Researcher: How does an antibody grip a surface that mixes acidic and basic side chains with aromatic rings and exposed backbone? The target is a STAS domain-containing protein from Marinomonas.

Target: MSYVEIYDDLIKVKLFGVVNRFDDYTLEFLSDMKVSKIEFDFKNAETIDSYFVGLFFMLYTKGTISFDFYRVNNYCRDVLDMACVYQLVNY

Starting Fv: VH: EVQLVESGGGLVQPKGSLKLSCAASGFKLSHYAMNWVRQAPGKGLEWVARIRINRGKIVTYYADSVKDRFTISRDDSQSMLYLQMNNLKTEDTAMYYCVREDLDYWGQGTSVTVSS VL: DIQMTQSPASLSASVGETVTITCRASGNIYSMLAWFQQKQGKSPQLLVYNADDLDDGVPSRFSGSGSGTQYSLKINSLQPEDFGSYYCQHDSREPWTFGGGTKLEIK

Modeller: It has to match those groups in both chemistry and shape. Every structure and outcome here is computed, not measured. Numbering is sequential along each chain; binder residues carry VH or VL, and the rest are the target's. The template is the best design so far.

Researcher: Is complex formation favoured or disfavoured by VH Tyr32→His/Ala33→His?

Modeller: Strongly disfavoured, in the prediction. In the template, VH Tyr32 packs against and hydrogen-bonds to Arg77, while the VH Ala33 backbone bonds to Asn90. The variant has no reliable pose. Lost reach or added bulk could be responsible, but the mutations cannot be separated.

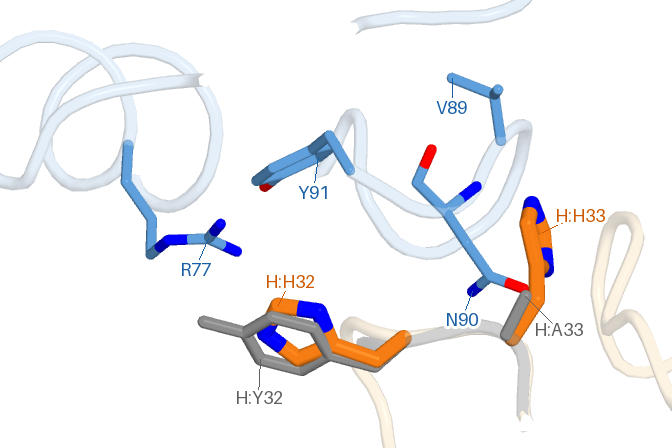
VH Tyr32→His/Ala33→His overlaid on the template's pose near Arg77 and Asn90, with old side chains gray, new ones orange and target residues blue. Here and below, any dashes link polar atoms that lie close in one sampled model; the text goes by what most predictions agree on, which may be fewer bonds.

Researcher: Is the binder improved by VL Met32→Leu?

Modeller: It appears not; predicted binding worsens greatly. Methionine rests against Tyr70, and leucine yields no convincing complex. Its branched, nonpolar side chain may fit poorly near Lys12 and Glu39.

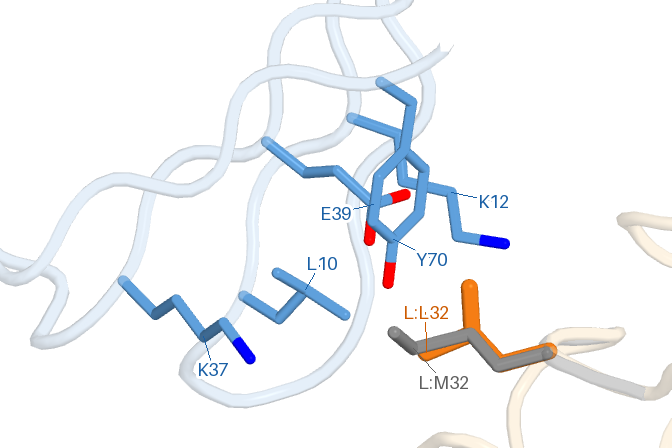
VL Met32→Leu overlaid on the template's pose near Lys12, Glu39 and Tyr70.

Researcher: Does VL Tyr49→Glu raise, lower or preserve binding?

Modeller: It preserves predicted binding, and the template stays. This framework tyrosine lies against Lys43 and Arg71, whereas glutamate touches Tyr70. The Arg71 salt bridge passes from VL Asp55 to VL Asp56, suggesting an adaptable patch.

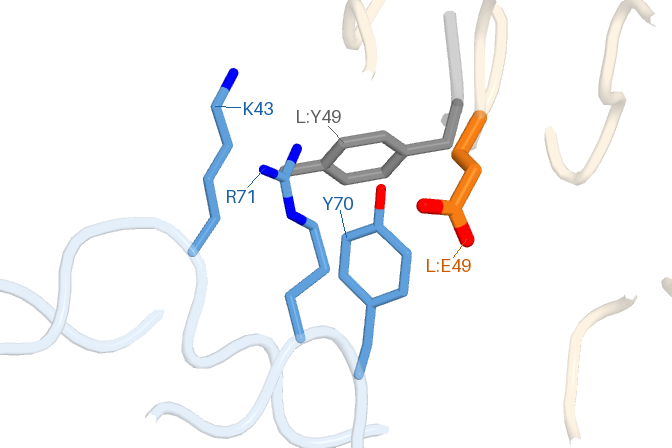
VL Tyr49→Glu with Lys43, Tyr70 and Arg71.

Researcher: Does VH Ile53→Phe favour the complex?

Modeller: The model strongly disfavours it. This CDR-H2 isoleucine packs against Leu88 and Asn90, and its backbone bonds to Asn90. Phenylalanine leaves the pose uncertain, perhaps because the ring is too large here.

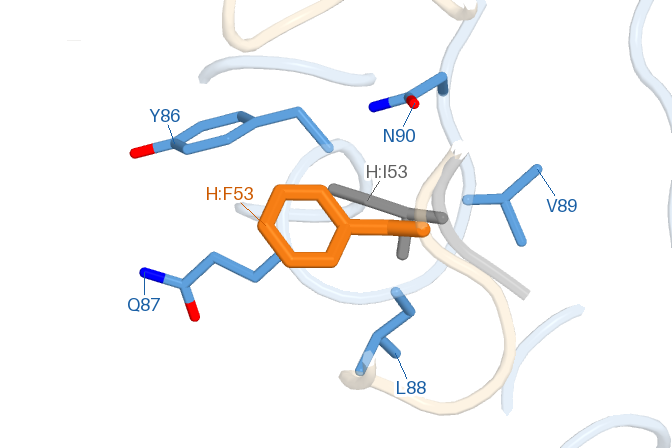
VH Ile53→Phe with Leu88, Val89 and Asn90.

Researcher: Is VH His31→Arg/Asn54→Asp an improvement?

Modeller: It appears so in the prediction, and this becomes the template. Arginine keeps histidine's contacts with Tyr86, Asn90 and Tyr91 and adds a salt bridge to Asp81. Aspartate retains asparagine's hydrogen bond to Ser66. VH Ile53 gains packing on Val89, while VH Ser30 and VH Arg55 lose some contacts. Neither mutation can take sole credit.

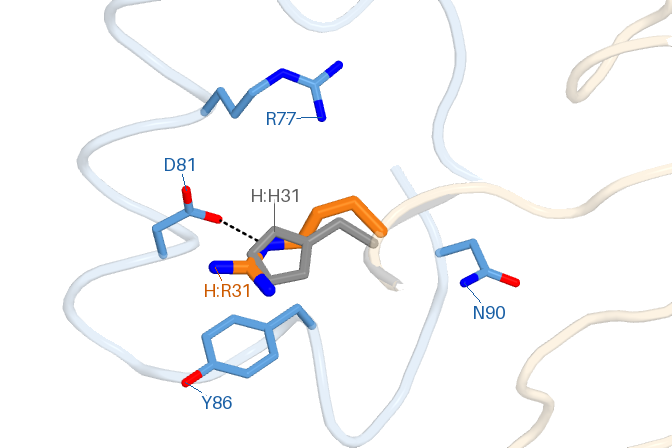
VH His31→Arg with Arg77, Asp81, Tyr86 and Asn90.

Researcher: What does VH Arg52→Leu do to binding?

Modeller: It lowers predicted binding sharply. Arginine forms a salt bridge with Asp68 and hydrogen bonds to Ser66 and the Phe67 backbone. Leucine's side chain can supply none of these, which probably explains why no dependable pose emerges.

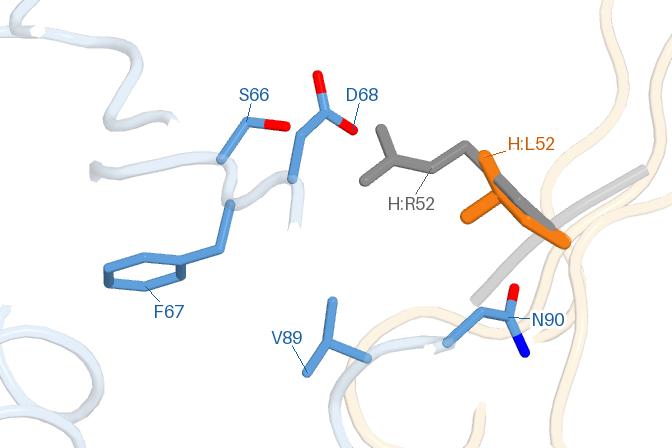
VH Arg52→Leu overlaid on the template's pose near Ser66, Phe67 and Asp68.

Researcher: Is formation favoured by VH Arg55→Ala/VL Asp56→Asn?

Modeller: It is heavily disfavoured in the model, with no settled pose. VH Arg55 packs on Ile65 and bonds through its backbone to Tyr60 and Leu88, while VL Asp56 only grazes Arg71. Shortening the arginine is the likelier cause, though that is not isolated.

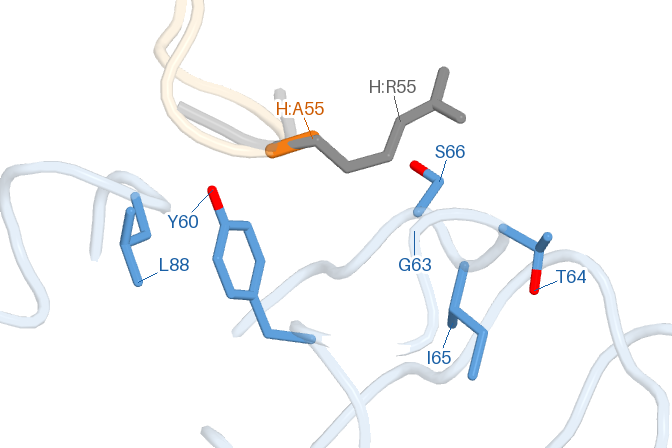
VH Arg55→Ala with Tyr60, Ile65 and Leu88.

Researcher: Does VL Tyr30→Ile/Asp56→Gln improve the binder?

Modeller: It appears not; predicted binding worsens. Isoleucine keeps tyrosine's packing on Tyr7 and Leu10 and its backbone bond to Lys12. Glutamine loses the faint Arg71 contact, and the VL Ser92 backbone releases Lys37. These small shifts do not clearly explain the decline.

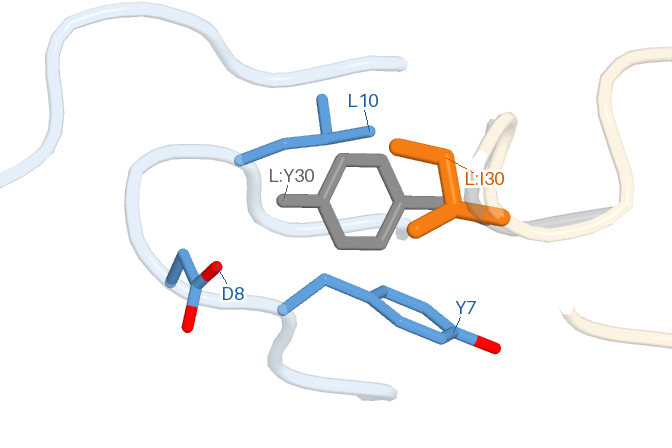
VL Tyr30→Ile with Tyr7, Asp8 and Leu10.

Researcher: Is binding raised, lowered or preserved by VL Met32→Asn?

Modeller: Raised, by prediction, and the mutation joins the template. Methionine now only brushes its neighbours, whereas asparagine hydrogen-bonds to both Lys12 and Glu39. An amide can accept from one and donate to the other. Leucine is similar in size but cannot, so polarity seems to matter.

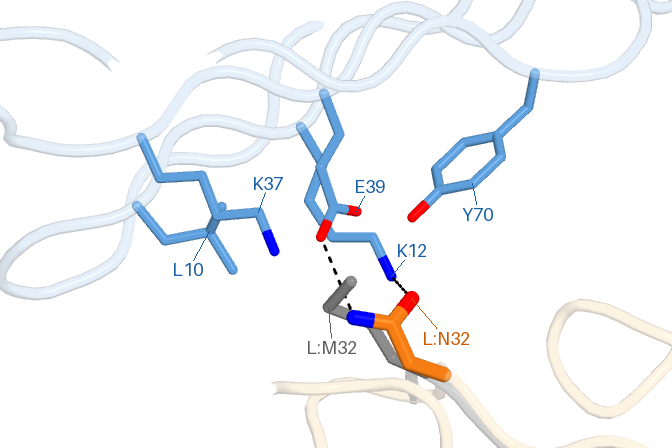
VL Met32→Asn with Lys12, Glu39 and Tyr70.

Researcher: Is the complex favoured or disfavoured by VH Arg31→His?

Modeller: Neither; predicted formation is essentially unaffected, so arginine stays. Both residues pack on Tyr86 and make backbone bonds to Asn90 and Tyr91. The Asp81 salt bridge is absent from this template's model, so it may have contributed little to the earlier gain.

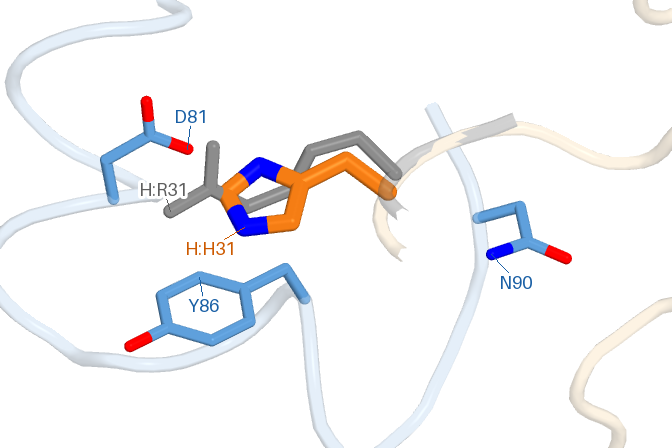
VH Arg31→His with Asp81, Tyr86 and Asn90.

Researcher: Is the design improved by VH Arg31→Leu?

Modeller: It appears not; computed binding is far worse. Leucine keeps the Tyr86 and Asn90 contacts but loses the backbone bond to Tyr91 that arginine and histidine share. Their polar side chains may seat CDR-H1 better. VH Arg55 also releases Gly63, but it does so harmlessly in the histidine variant.

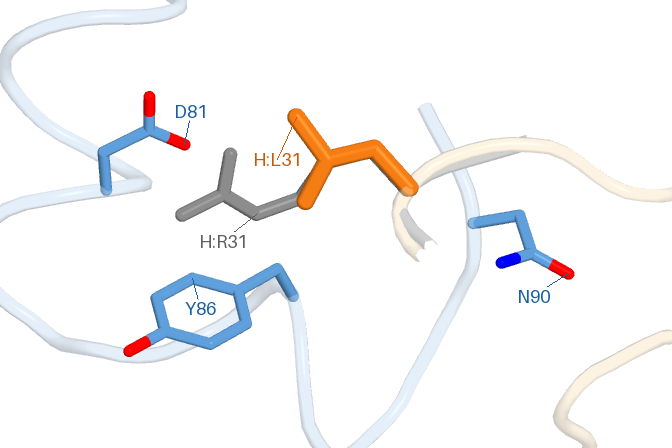
VH Arg31→Leu with Asp81, Tyr86 and Asn90.

Researcher: Which way does VH Arg55→Glu move binding?

Modeller: Steeply down, the model predicts, leaving no trustworthy pose. Besides its backbone bonds, arginine packs on Ile65 and Ser66 and donates a hydrogen bond to the Gly63 backbone. Like alanine, glutamate is shorter and lacks a side-chain donor, which may explain both results.

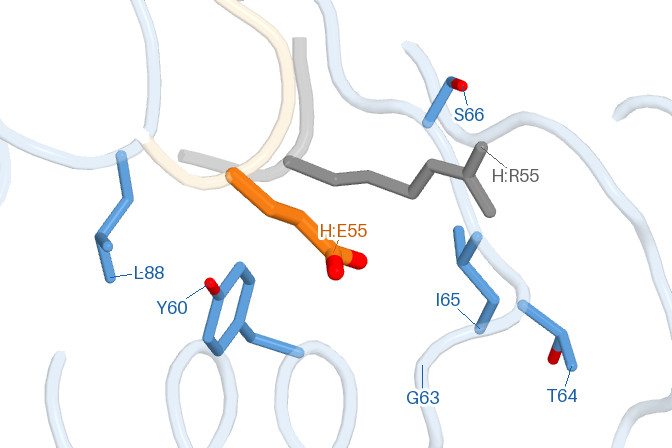
VH Arg55→Glu overlaid on the template's pose near Tyr60, Gly63, Ile65 and Ser66.

Researcher: Does VH Asp102→Arg favour or disfavour formation?

Modeller: It favours it in the prediction and enters the template. This CDR-H3 aspartate only packs on Tyr70. Arginine keeps that contact and forms a salt bridge with Asp68, apparently outweighing the like charge of nearby Lys37. A new bridge from VL Arg93 to Asp9 may also help.

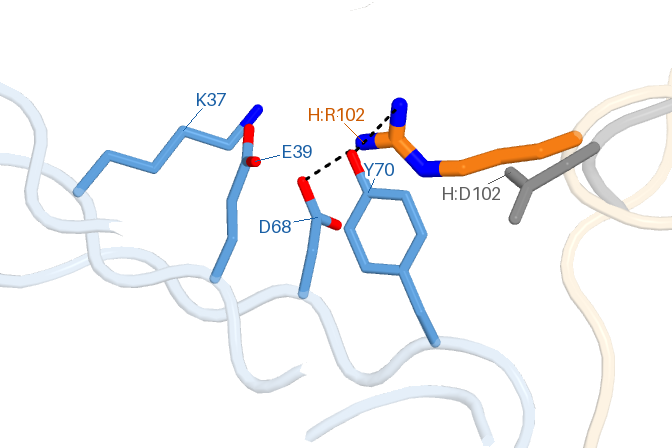
VH Asp102→Arg with Lys37, Asp68 and Tyr70.

Researcher: Is the binder better with VH Gly56→Asp/VL Asp55→Asn?

Modeller: It appears not; predicted binding falls a long way. The glycine's backbone bond to Leu88 disappears, as does the salt bridge from VL Asp55 to Arg71. VH Arg55 also loses its hold on Tyr60 and Ser66. A displaced CDR-H2, the lost charge, or both could be responsible.

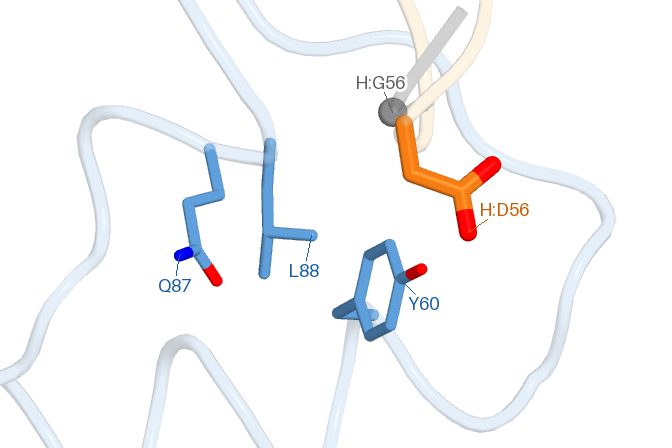
VH Gly56→Asp with Tyr60, Gln87 and Leu88.

Researcher: Does VL Asp53→Glu raise, lower or preserve binding?

Modeller: It preserves modelled binding and is not carried forward. Either acid sits near the like charge of Asp41, so lengthening it resolves nothing. VL Arg93 loses its bonds to Asp9 and Ser36 at little apparent cost.

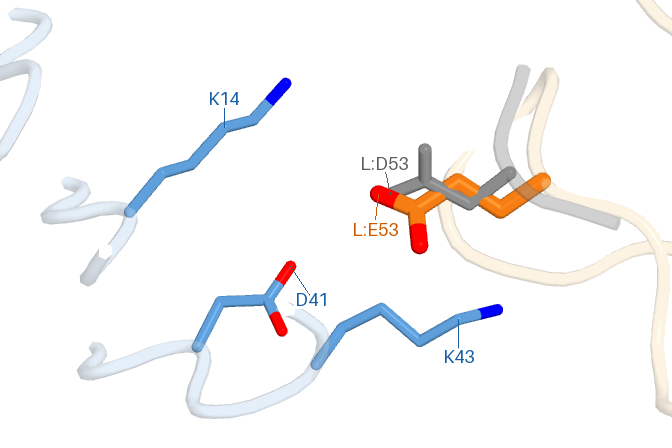
VL Asp53→Glu with Lys14, Asp41 and Lys43.

Researcher: Which design is best overall?

Modeller: The one carrying VH His31→Arg/Asn54→Asp/Asp102→Arg and VL Met32→Asn. It is predicted to bind far better than the start, with a confidently modelled interface.

Final Fv: VH: EVQLVESGGGLVQPKGSLKLSCAASGFKLSRYAMNWVRQAPGKGLEWVARIRIDRGKIVTYYADSVKDRFTISRDDSQSMLYLQMNNLKTEDTAMYYCVRERLDYWGQGTSVTVSS VL: DIQMTQSPASLSASVGETVTITCRASGNIYSNLAWFQQKQGKSPQLLVYNADDLDDGVPSRFSGSGSGTQYSLKINSLQPEDFGSYYCQHDSREPWTFGGGTKLEIK

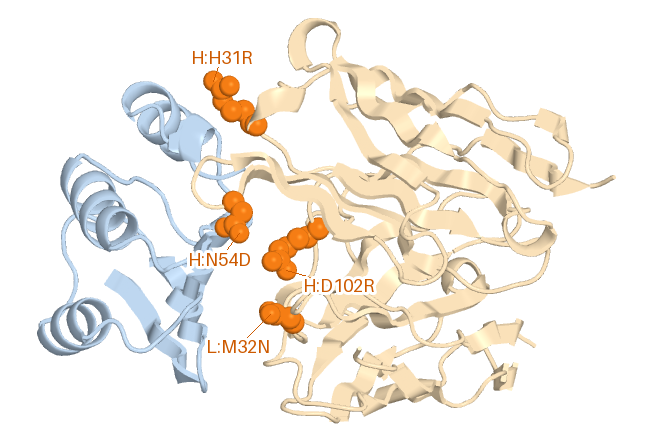
The final complex, with target pale blue, binder pale orange and side chains that differ from the start as orange spheres.

Researcher: What does this target want from a binder?

Modeller: The predictions favour arginines at VH 52 and VH 102 facing Asp68, and a small amide at VL 32 between Lys12 and Glu39. Along the stretch from Tyr86 to Tyr91, they favour arginine or histidine at VH 31 and isoleucine at VH 53, with backbone hydrogen bonds intact. VH 55 suits a long, basic side chain beside Tyr60 and Ile65.

On weaker evidence from paired mutations, they support keeping VH Tyr32, VH Ala33, VH Gly56, VL Tyr30 and VL Asp55. VL 49 and VL 53 tolerate glutamate. The changes to avoid are leucine at VH 31, VH 52 or VL 32, a bulky ring at VH 53, and an acid at VH 55.